# A nanobody against an actinomycete phosphatase-domain protein

The target was a tyrosine-specific protein phosphatase domain-containing protein from Actinomycetes: MTDPTVERLEFTAVANLRDLGGWATTDGRRVTRGRLFRSAALDRASDADRGTLVGLGLRSIYDLRSIAETQAAPDPVLAGVVGIHLDVVADAQSISAPANLDKVLSDPETVALASEKLADGSGVARMVESYRELVNLPSALASYRALFIGLLDDDAALFHCTAGKDRTGWAAASLLTLLGVERDDVYRDYLLTNEQFLPAIAHIFDGFAAAGGDPELLRPLLGVRADYLDAAFAEVEQLFGTVERYFAEGLGIDDDAQAELRERYLV

The starting binder was this nanobody: QLQLVESGGGLVQAGGSLRLSCTASGSAYGMGWFRQGPGKEREFVAVINADGTNTYYVDSVKGRFTISRDNAKNTLYLQMNSLKSEDTAVYYCAAFSNPRYGGFSYWGKGTRVTVSS

The predicted pose of the binder on its target:
């Protein structure tokens, strides 16, 4: 075995990108590699990153962001790759990402206000509620339905939001669960975001600290936590009973379509 | 391990044409070309997906370079037309063997292209 010239090109400007393939399922199969990808936003993809996206053979990119986020930071247009916009949180009353997050979270007056809010736990409580909304909003149900219906006819696909952590994390966690990945591994994939996204925004933590804030107050909001994902699964249990019924009754992905997803994405 | 062997480099006058080839020792998913000019970092040139249905080019070569592949021969090509002095570089063939991390995993040793005025 000789391979003296192997060198990997990593993405340089796209955070949180990974293949969902390779996870084992409880029935002894594995999620197929090279078919299901997740990431943060793609708006800063370099030419090499764009080449990698095309070289992966992507047929579709599913953008789960709000209209405002997509307009502010458009996905690249790649020949032969269909961009599909699915605003998961269109029906949320108060979902609004601040523009220029790095500047906002380095302004001392804003940092003082945010620190007060973060210290009282309201930010974490809002994140927990937002995960329930990923399950119960009509726009979330419609958007995740469209995503998973699209995957029934797709080839290699990528889905993303801004950080690739929440809207994307629920898409991945619910799909992996449907495919039969055991819960500990579903959470392991979910929590990889803390390793694969937070380093890319280290400057935001540094700016917060320089403006007088405690960066540990930010970490729960900028990263992910198991109790956030717990809230989404608990909402599924409350409203539908099981993930399979969430897919069937909430998303309109009936038993035959669920079986087709398993046939397409398990080996 | 996948082996990639480039050929077809050489000296060519500005405005001329040259065709690079890269033979792979086995099947590969996406394949592409990179180049490294004198004193410069290696830069992306072009990529083609596994079945050849989609391509992407860096802006500086669009309309002049054409990437293609012949999967029966495990061979990647780069047709370079209207060559300019700034195209002078060592050209590297690269391939995905496993898209798990979304990157080119295998590289050839390169073939030199010199574009003279």

The site combined a helical stretch of the target, D47 to L56, with the strand residue F37 and nearby loops. The binder laid F44, V47, Y56 and F96 along that helix, and its Y56 made a hydrogen bond to target D47. Its third hypervariable loop, CDR3, reached toward target R8, R33 and F37. Residue numbers run sequentially along each chain and follow no antibody scheme.

Every structure here was computed, as was every verdict on whether a change helped, hurt or left binding alone; nothing was measured. Each step began from the best design so far.

## CDR3 and CDR2 around the helix

The first step, F96N/P99A in CDR3, ranked far lower than the starting design. Binder F96 had rested on target T52, G55 and L56, and P99 on target F37, but the variant could not be placed with confidence. Asparagine offers less nonpolar surface than phenylalanine, and alanine frees a backbone that proline restrains. Either change could have been responsible.

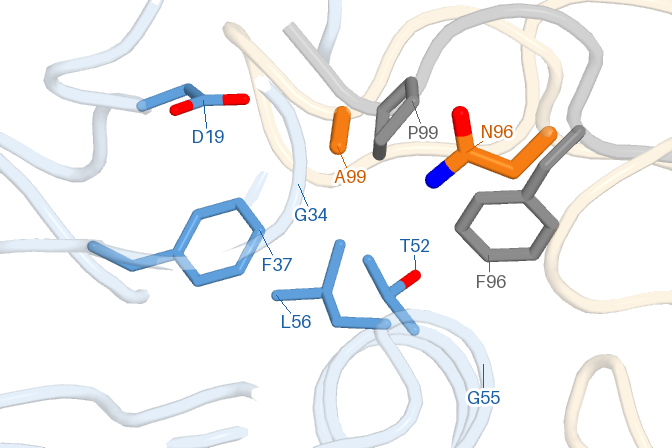
F96N/P99A is shown near target F37, T52, G55 and L56, with old side chains gray, new ones orange and target residues blue. These views use one predicted model apiece and draw its polar contacts as dashes; the text goes by what most predictions agree on, which may be fewer bonds.

T55I, in CDR2, scored far below the start. The threonine had only grazed target V54, yet with isoleucine no reliable complex emerged. So light a contact does not explain so large a drop.

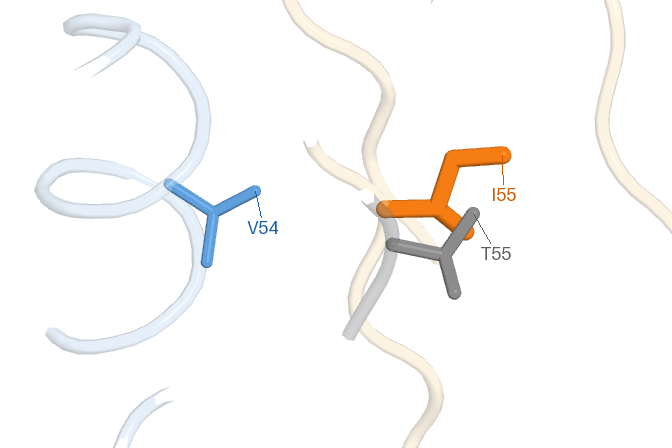
T55I is shown beside target V54.

Back in CDR3, R100Y ranked about level with the start. The arginine had sat near target R33, positive charge beside positive charge, whereas the tyrosine lay against R33 in a shifted pose. Removing a repulsion sounds helpful, but it brought no net gain here, and the change was not kept.

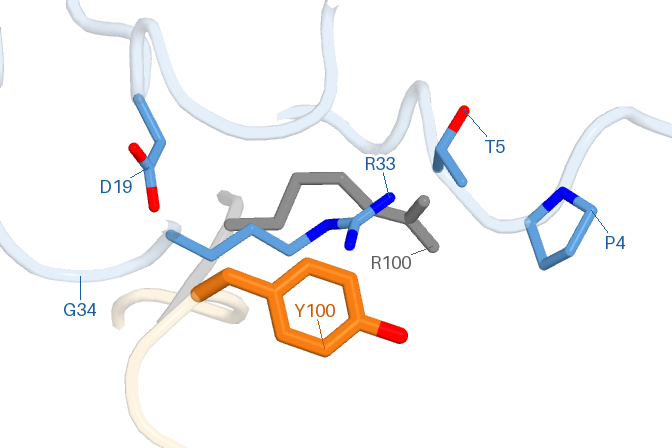
R100Y is shown with target D19, R33 and G34.

N54F/G102Q changed both loops and ranked far lower than the start. Binder N54 had touched target V54 and hydrogen-bonded to the backbone of target A79, while G102 had skimmed target L9, F11, T52 and L56. The variant's placement was uncertain. A phenylalanine side chain cannot make that hydrogen bond, and glutamine needs more room than glycine, so both were suspects.

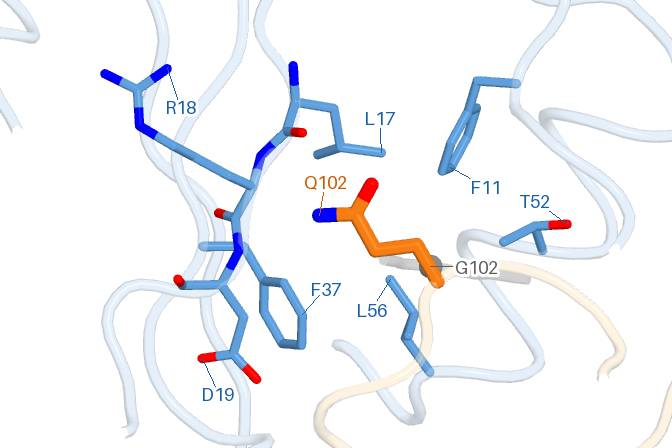
G102Q is shown near target L17, R18, F37 and L56, with the variant laid onto the earlier design's pose.

With Y101W/G102Y, the design scored below the start. Binder Y101 had leaned on target R8, a common pairing of an aromatic ring with arginine, and G102 had made only glancing contacts. Enlarging two neighbours at once may have crowded CDR3, though there was no dependable pose to confirm it.

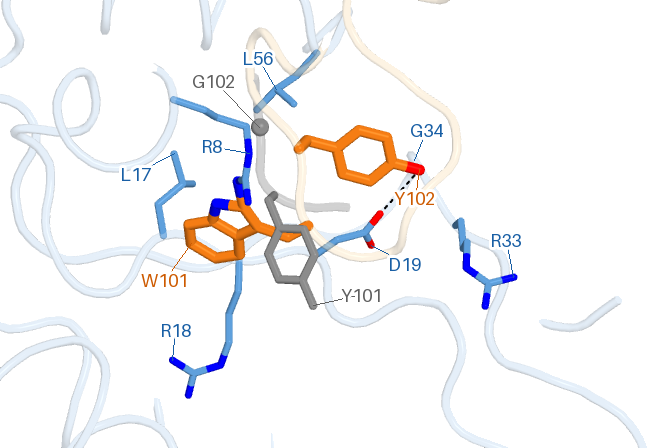
Y101W/G102Y is shown with target R8, L17, R18 and L56.

## The bases of the loops

V47N, at the foot of CDR2, ranked far lower than the start. The valine had sat against G51 and V54 of the target helix, and the asparagine version found no convincing fit. A glycine next to a valine on a helix face makes a shallow, largely nonpolar patch. An amide buried there would probably give up water without gaining a partner.

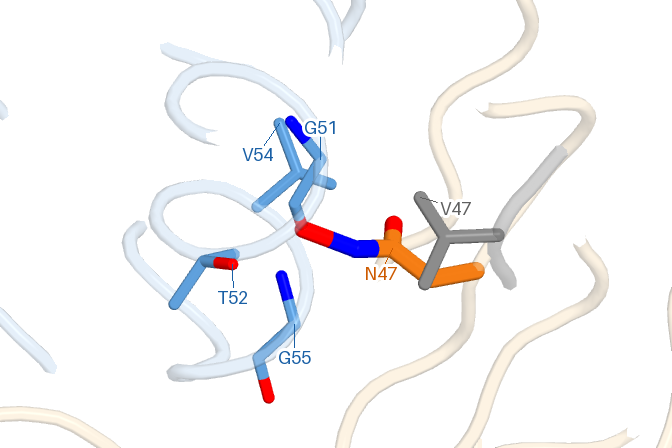
V47N is shown against target G51, T52, V54 and G55.

Near the end of CDR3, S105G scored far below the start. The serine had scarcely reached target V6, and the variant had no trustworthy pose. Glycine may have loosened the loop, but the contacts themselves offered no explanation.

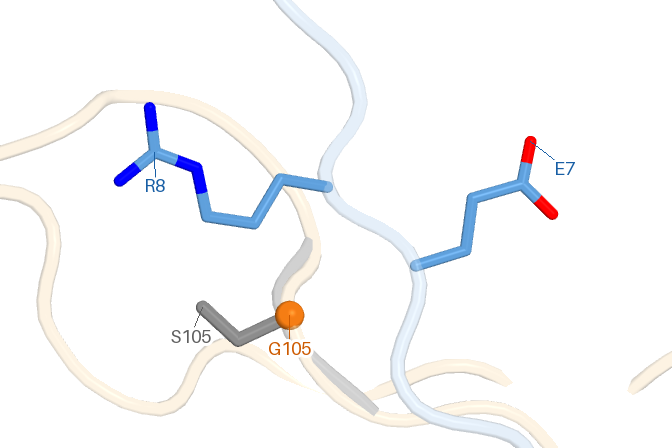
S105G is shown near target E7 and R8, with the variant laid onto the earlier design's pose.

F96K/P99A ranked far lower than the starting design. It replaced the binder's ring on target T52, G55 and L56 and its proline on target F37, leaving the complex poorly defined. Lysine's charge would plausibly be unwelcome on that part of the helix. However, P99A had also accompanied F96N, so it could have accounted for both results.

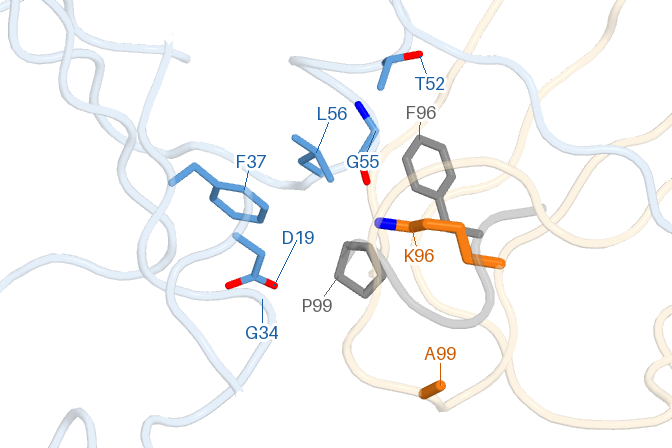
F96K/P99A is shown near target F37, T52, G55 and L56, with the variant laid onto the earlier design's pose.

The pair F96G/G102P scored far below the start. Glycine removed the side chain that had covered target T52, G55 and L56, while proline stiffened a position that had hardly met the target. No clear pose resulted, and this step alone could not separate the two effects.

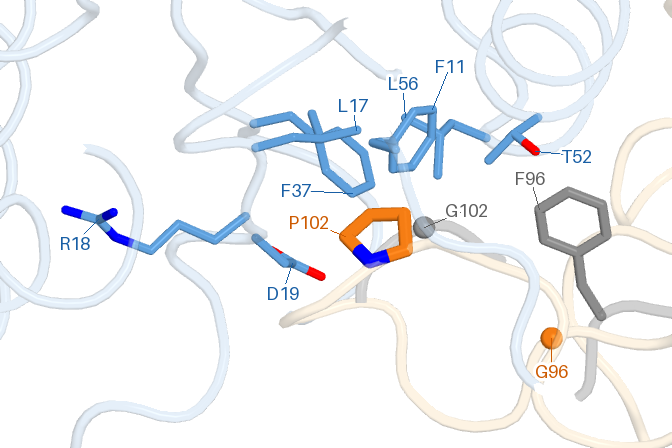
F96G/G102P is shown with target L17, F37, T52 and L56.

In CDR2, N49S ranked far lower than the start. The asparagine had brushed target V54 and G57 at the end of the helix, and the serine variant could not be positioned reliably. Those faint contacts do not account for the loss, although asparagine might have helped shape its own loop.

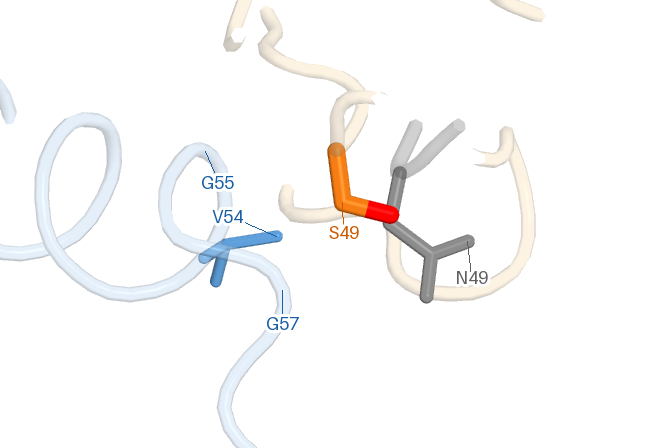
N49S is shown beside target V54, G55 and G57.

## The rim of the site

Y101H scored about the same as the start and was not carried forward. The tyrosine's contact with target R8 gave way to a histidine just within reach of target L9 and L17. As the pose shifted, binder Y29 met target G34, and binder R100 moved away from target R33. These gains and losses may have cancelled.

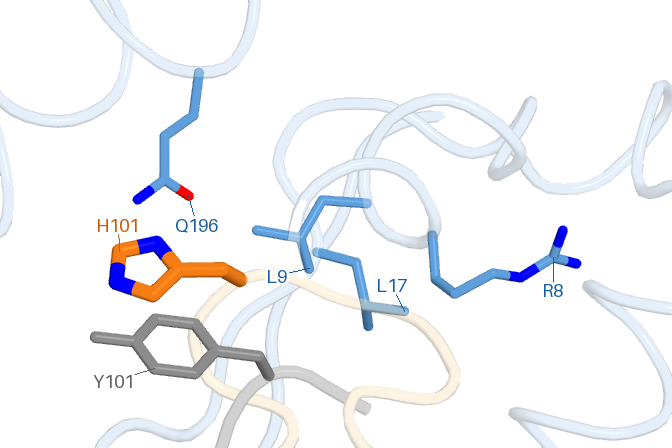
Y101H is shown with target R8, L9, L17 and Q196.

N54T/Y106L ranked lower than the start, which remained the best design so far. Binder N54 had engaged target V54 and the A79 backbone, and binder Y106 had lain against target D3. The new arrangement was uncertain. Threonine might be too short for that hydrogen bond, and leucine lacks tyrosine's ring and hydroxyl, but neither was tested alone.

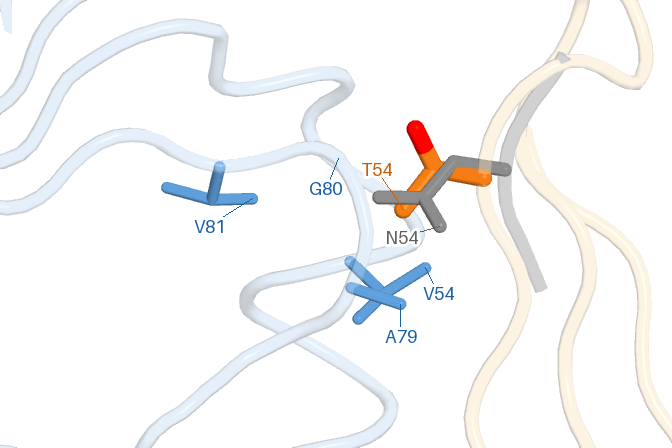
N54T is shown near target V54, A79, G80 and V81.

## The end of the helix and the patch around target F37

G102P by itself ranked far higher than the start and became the best design so far. Where glycine had made only passing contacts, proline nestled against target L17, R18, F37 and L56. Its compact nonpolar ring probably suited this largely hydrophobic patch, and it may also have steadied CDR3.

The pose shifted too. Binder F34 and R42 reached target F11, and binder R100 met target W23. Meanwhile binder N54 lost target V54 and its hydrogen bond to A79, and binder Y56 left target L78. Since the same proline had fared badly alongside F96G, that earlier loss could now be traced to glycine at position 96.

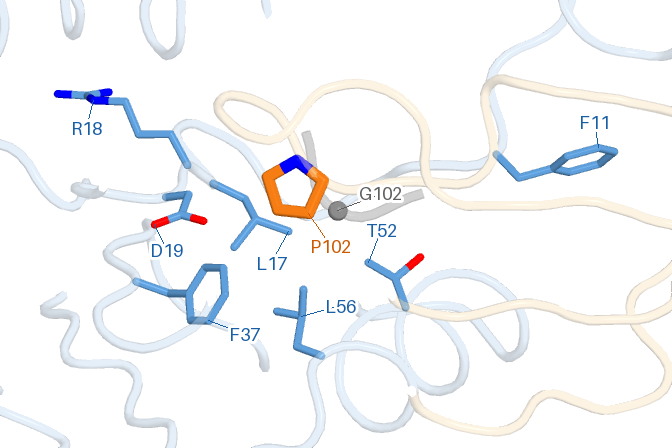
G102P is shown among target L17, R18, F37 and L56.

Added to the proline design, N49H/F104S scored far below it and was dropped. Binder N49 had by then settled on target G55 and G57, and F104 on target G51. The variant had no credible placement. Target glycines allow a close approach, so a bulkier histidine may have fitted poorly, or serine may have left a gap where the ring had been.

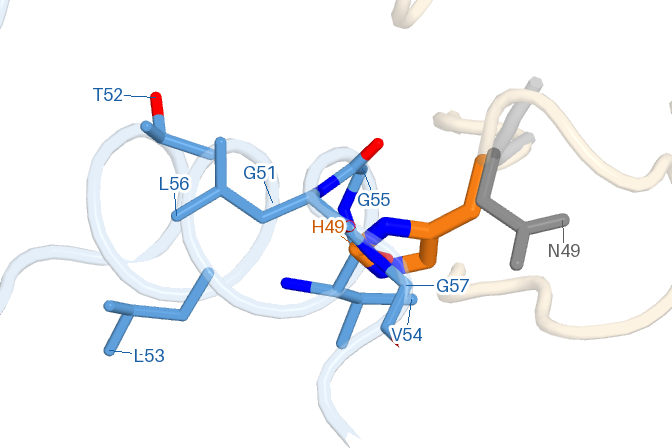
N49H is shown near target V54, G55 and G57, with the variant laid onto the earlier design's pose.

F96I/R100Y scored far above the proline design, and both changes were carried forward. Binder I96 kept target T52 and G55 but no longer reached L56. Binder R100 had touched target W23 and shared a backbone hydrogen bond with target D19, whereas Y100 had no consistent partner. Elsewhere, binder G30 gained a backbone-to-backbone hydrogen bond with target G55, binder Y29 met target G34, and binder N54 returned to target V54, while binder Y101 lost a contact with target R18.

One reading is that the smaller, still hydrophobic isoleucine let CDR1, which carries Y29 and G30, come closer. R100Y alone had made little difference, but that was before the proline, so the credit here stayed with the pair.

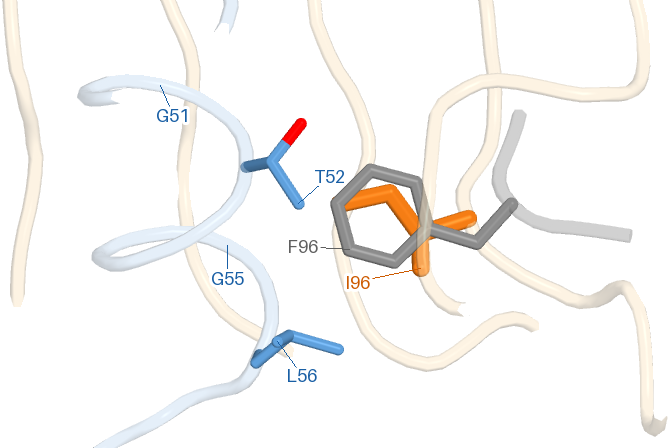
F96I is shown against target G51, T52, G55 and L56.

I96D/Y106L ranked lower than this new best design and was set aside. The isoleucine's contacts with target T52 and G55 disappeared, and the aspartate formed a salt bridge with target K117 in a different pose. Binder Y106 had only skirted target T5 and E7, and leucine held no lasting contact. A charge was probably a poor match for the helix patch, although Y106L may have contributed.

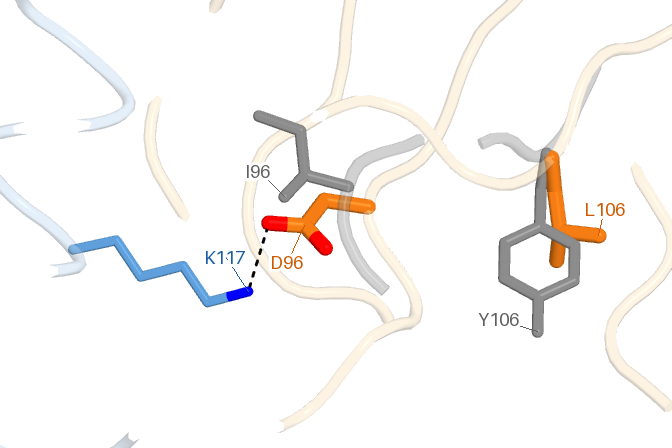
I96D/Y106L is shown with target K117, with the old binder laid onto the new pose.

Y101D/P102Q scored below the best design so far. Binder Y101 had rested on target R8, but aspartate found no stable partner despite its complementary charge. Glutamine traded the proline's packing against target L17, R18, F37 and L56 for a hydrogen bond to the L17 backbone. The pose shifted, and binder Y29 lost target G34. The new bond apparently did not repay what the two changes gave up.

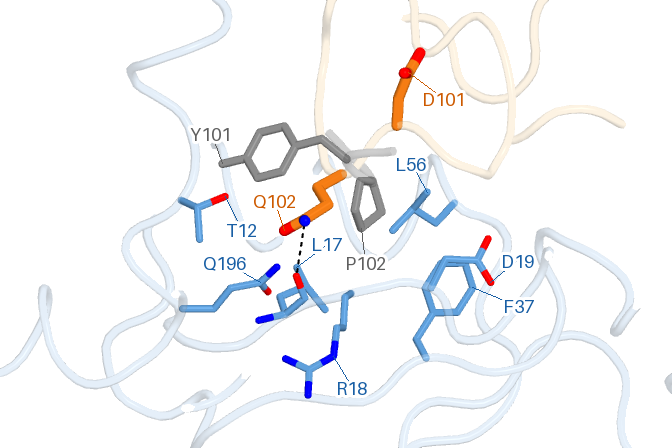
Y101D/P102Q is shown with target L17, R18, F37 and L56.

## The whole interface

The best design overall carried F96I/R100Y/G102P, had a confidently predicted interface and ranked far higher than the start: QLQLVESGGGLVQAGGSLRLSCTASGSAYGMGWFRQGPGKEREFVAVINADGTNTYYVDSVKGRFTISRDNAKNTLYLQMNSLKSEDTAVYYCAAISNPYYPGFSYWGKGTRVTVSS

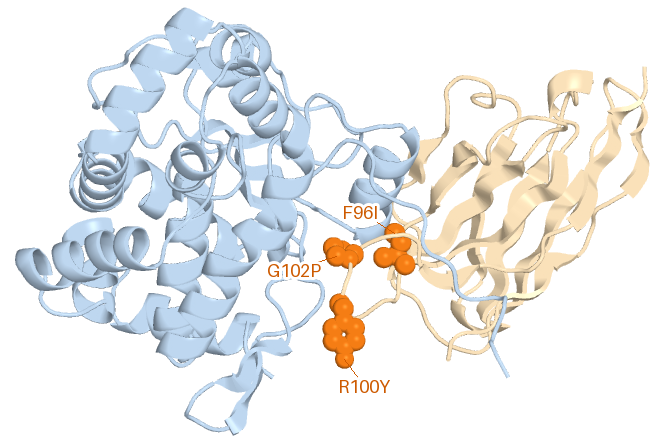
The whole final complex is shown with the target pale blue, the binder pale orange and the side chains that differ from the start as orange spheres.

The predictions favored a binder that covered the target helix with nonpolar and aromatic side chains. Binder F34, F44, V47, Y56, I96 and F104 did that work, with N49 against target G55. Hydrogen bonds ran from binder Y56 to target D47, from G30 to the target G55 backbone and from N54 to the target A79 backbone.

The clearest preference was for proline at binder position 102, against target L17, R18, F37 and L56. Position 96 did best with a hydrophobic side chain, isoleucine in the top design, and position 47 preferred valine to a polar amide. Positions 100 and 101 looked more tolerant, accepting tyrosine and histidine respectively in the starting design.

The predictions argued against polar, charged or absent side chains at 96 and against glutamine or tyrosine at 102, though most of that evidence came from paired changes. They also favored keeping binder N49, T55 and S105, where single changes were costly even though the original residues had made hardly any contact with the target.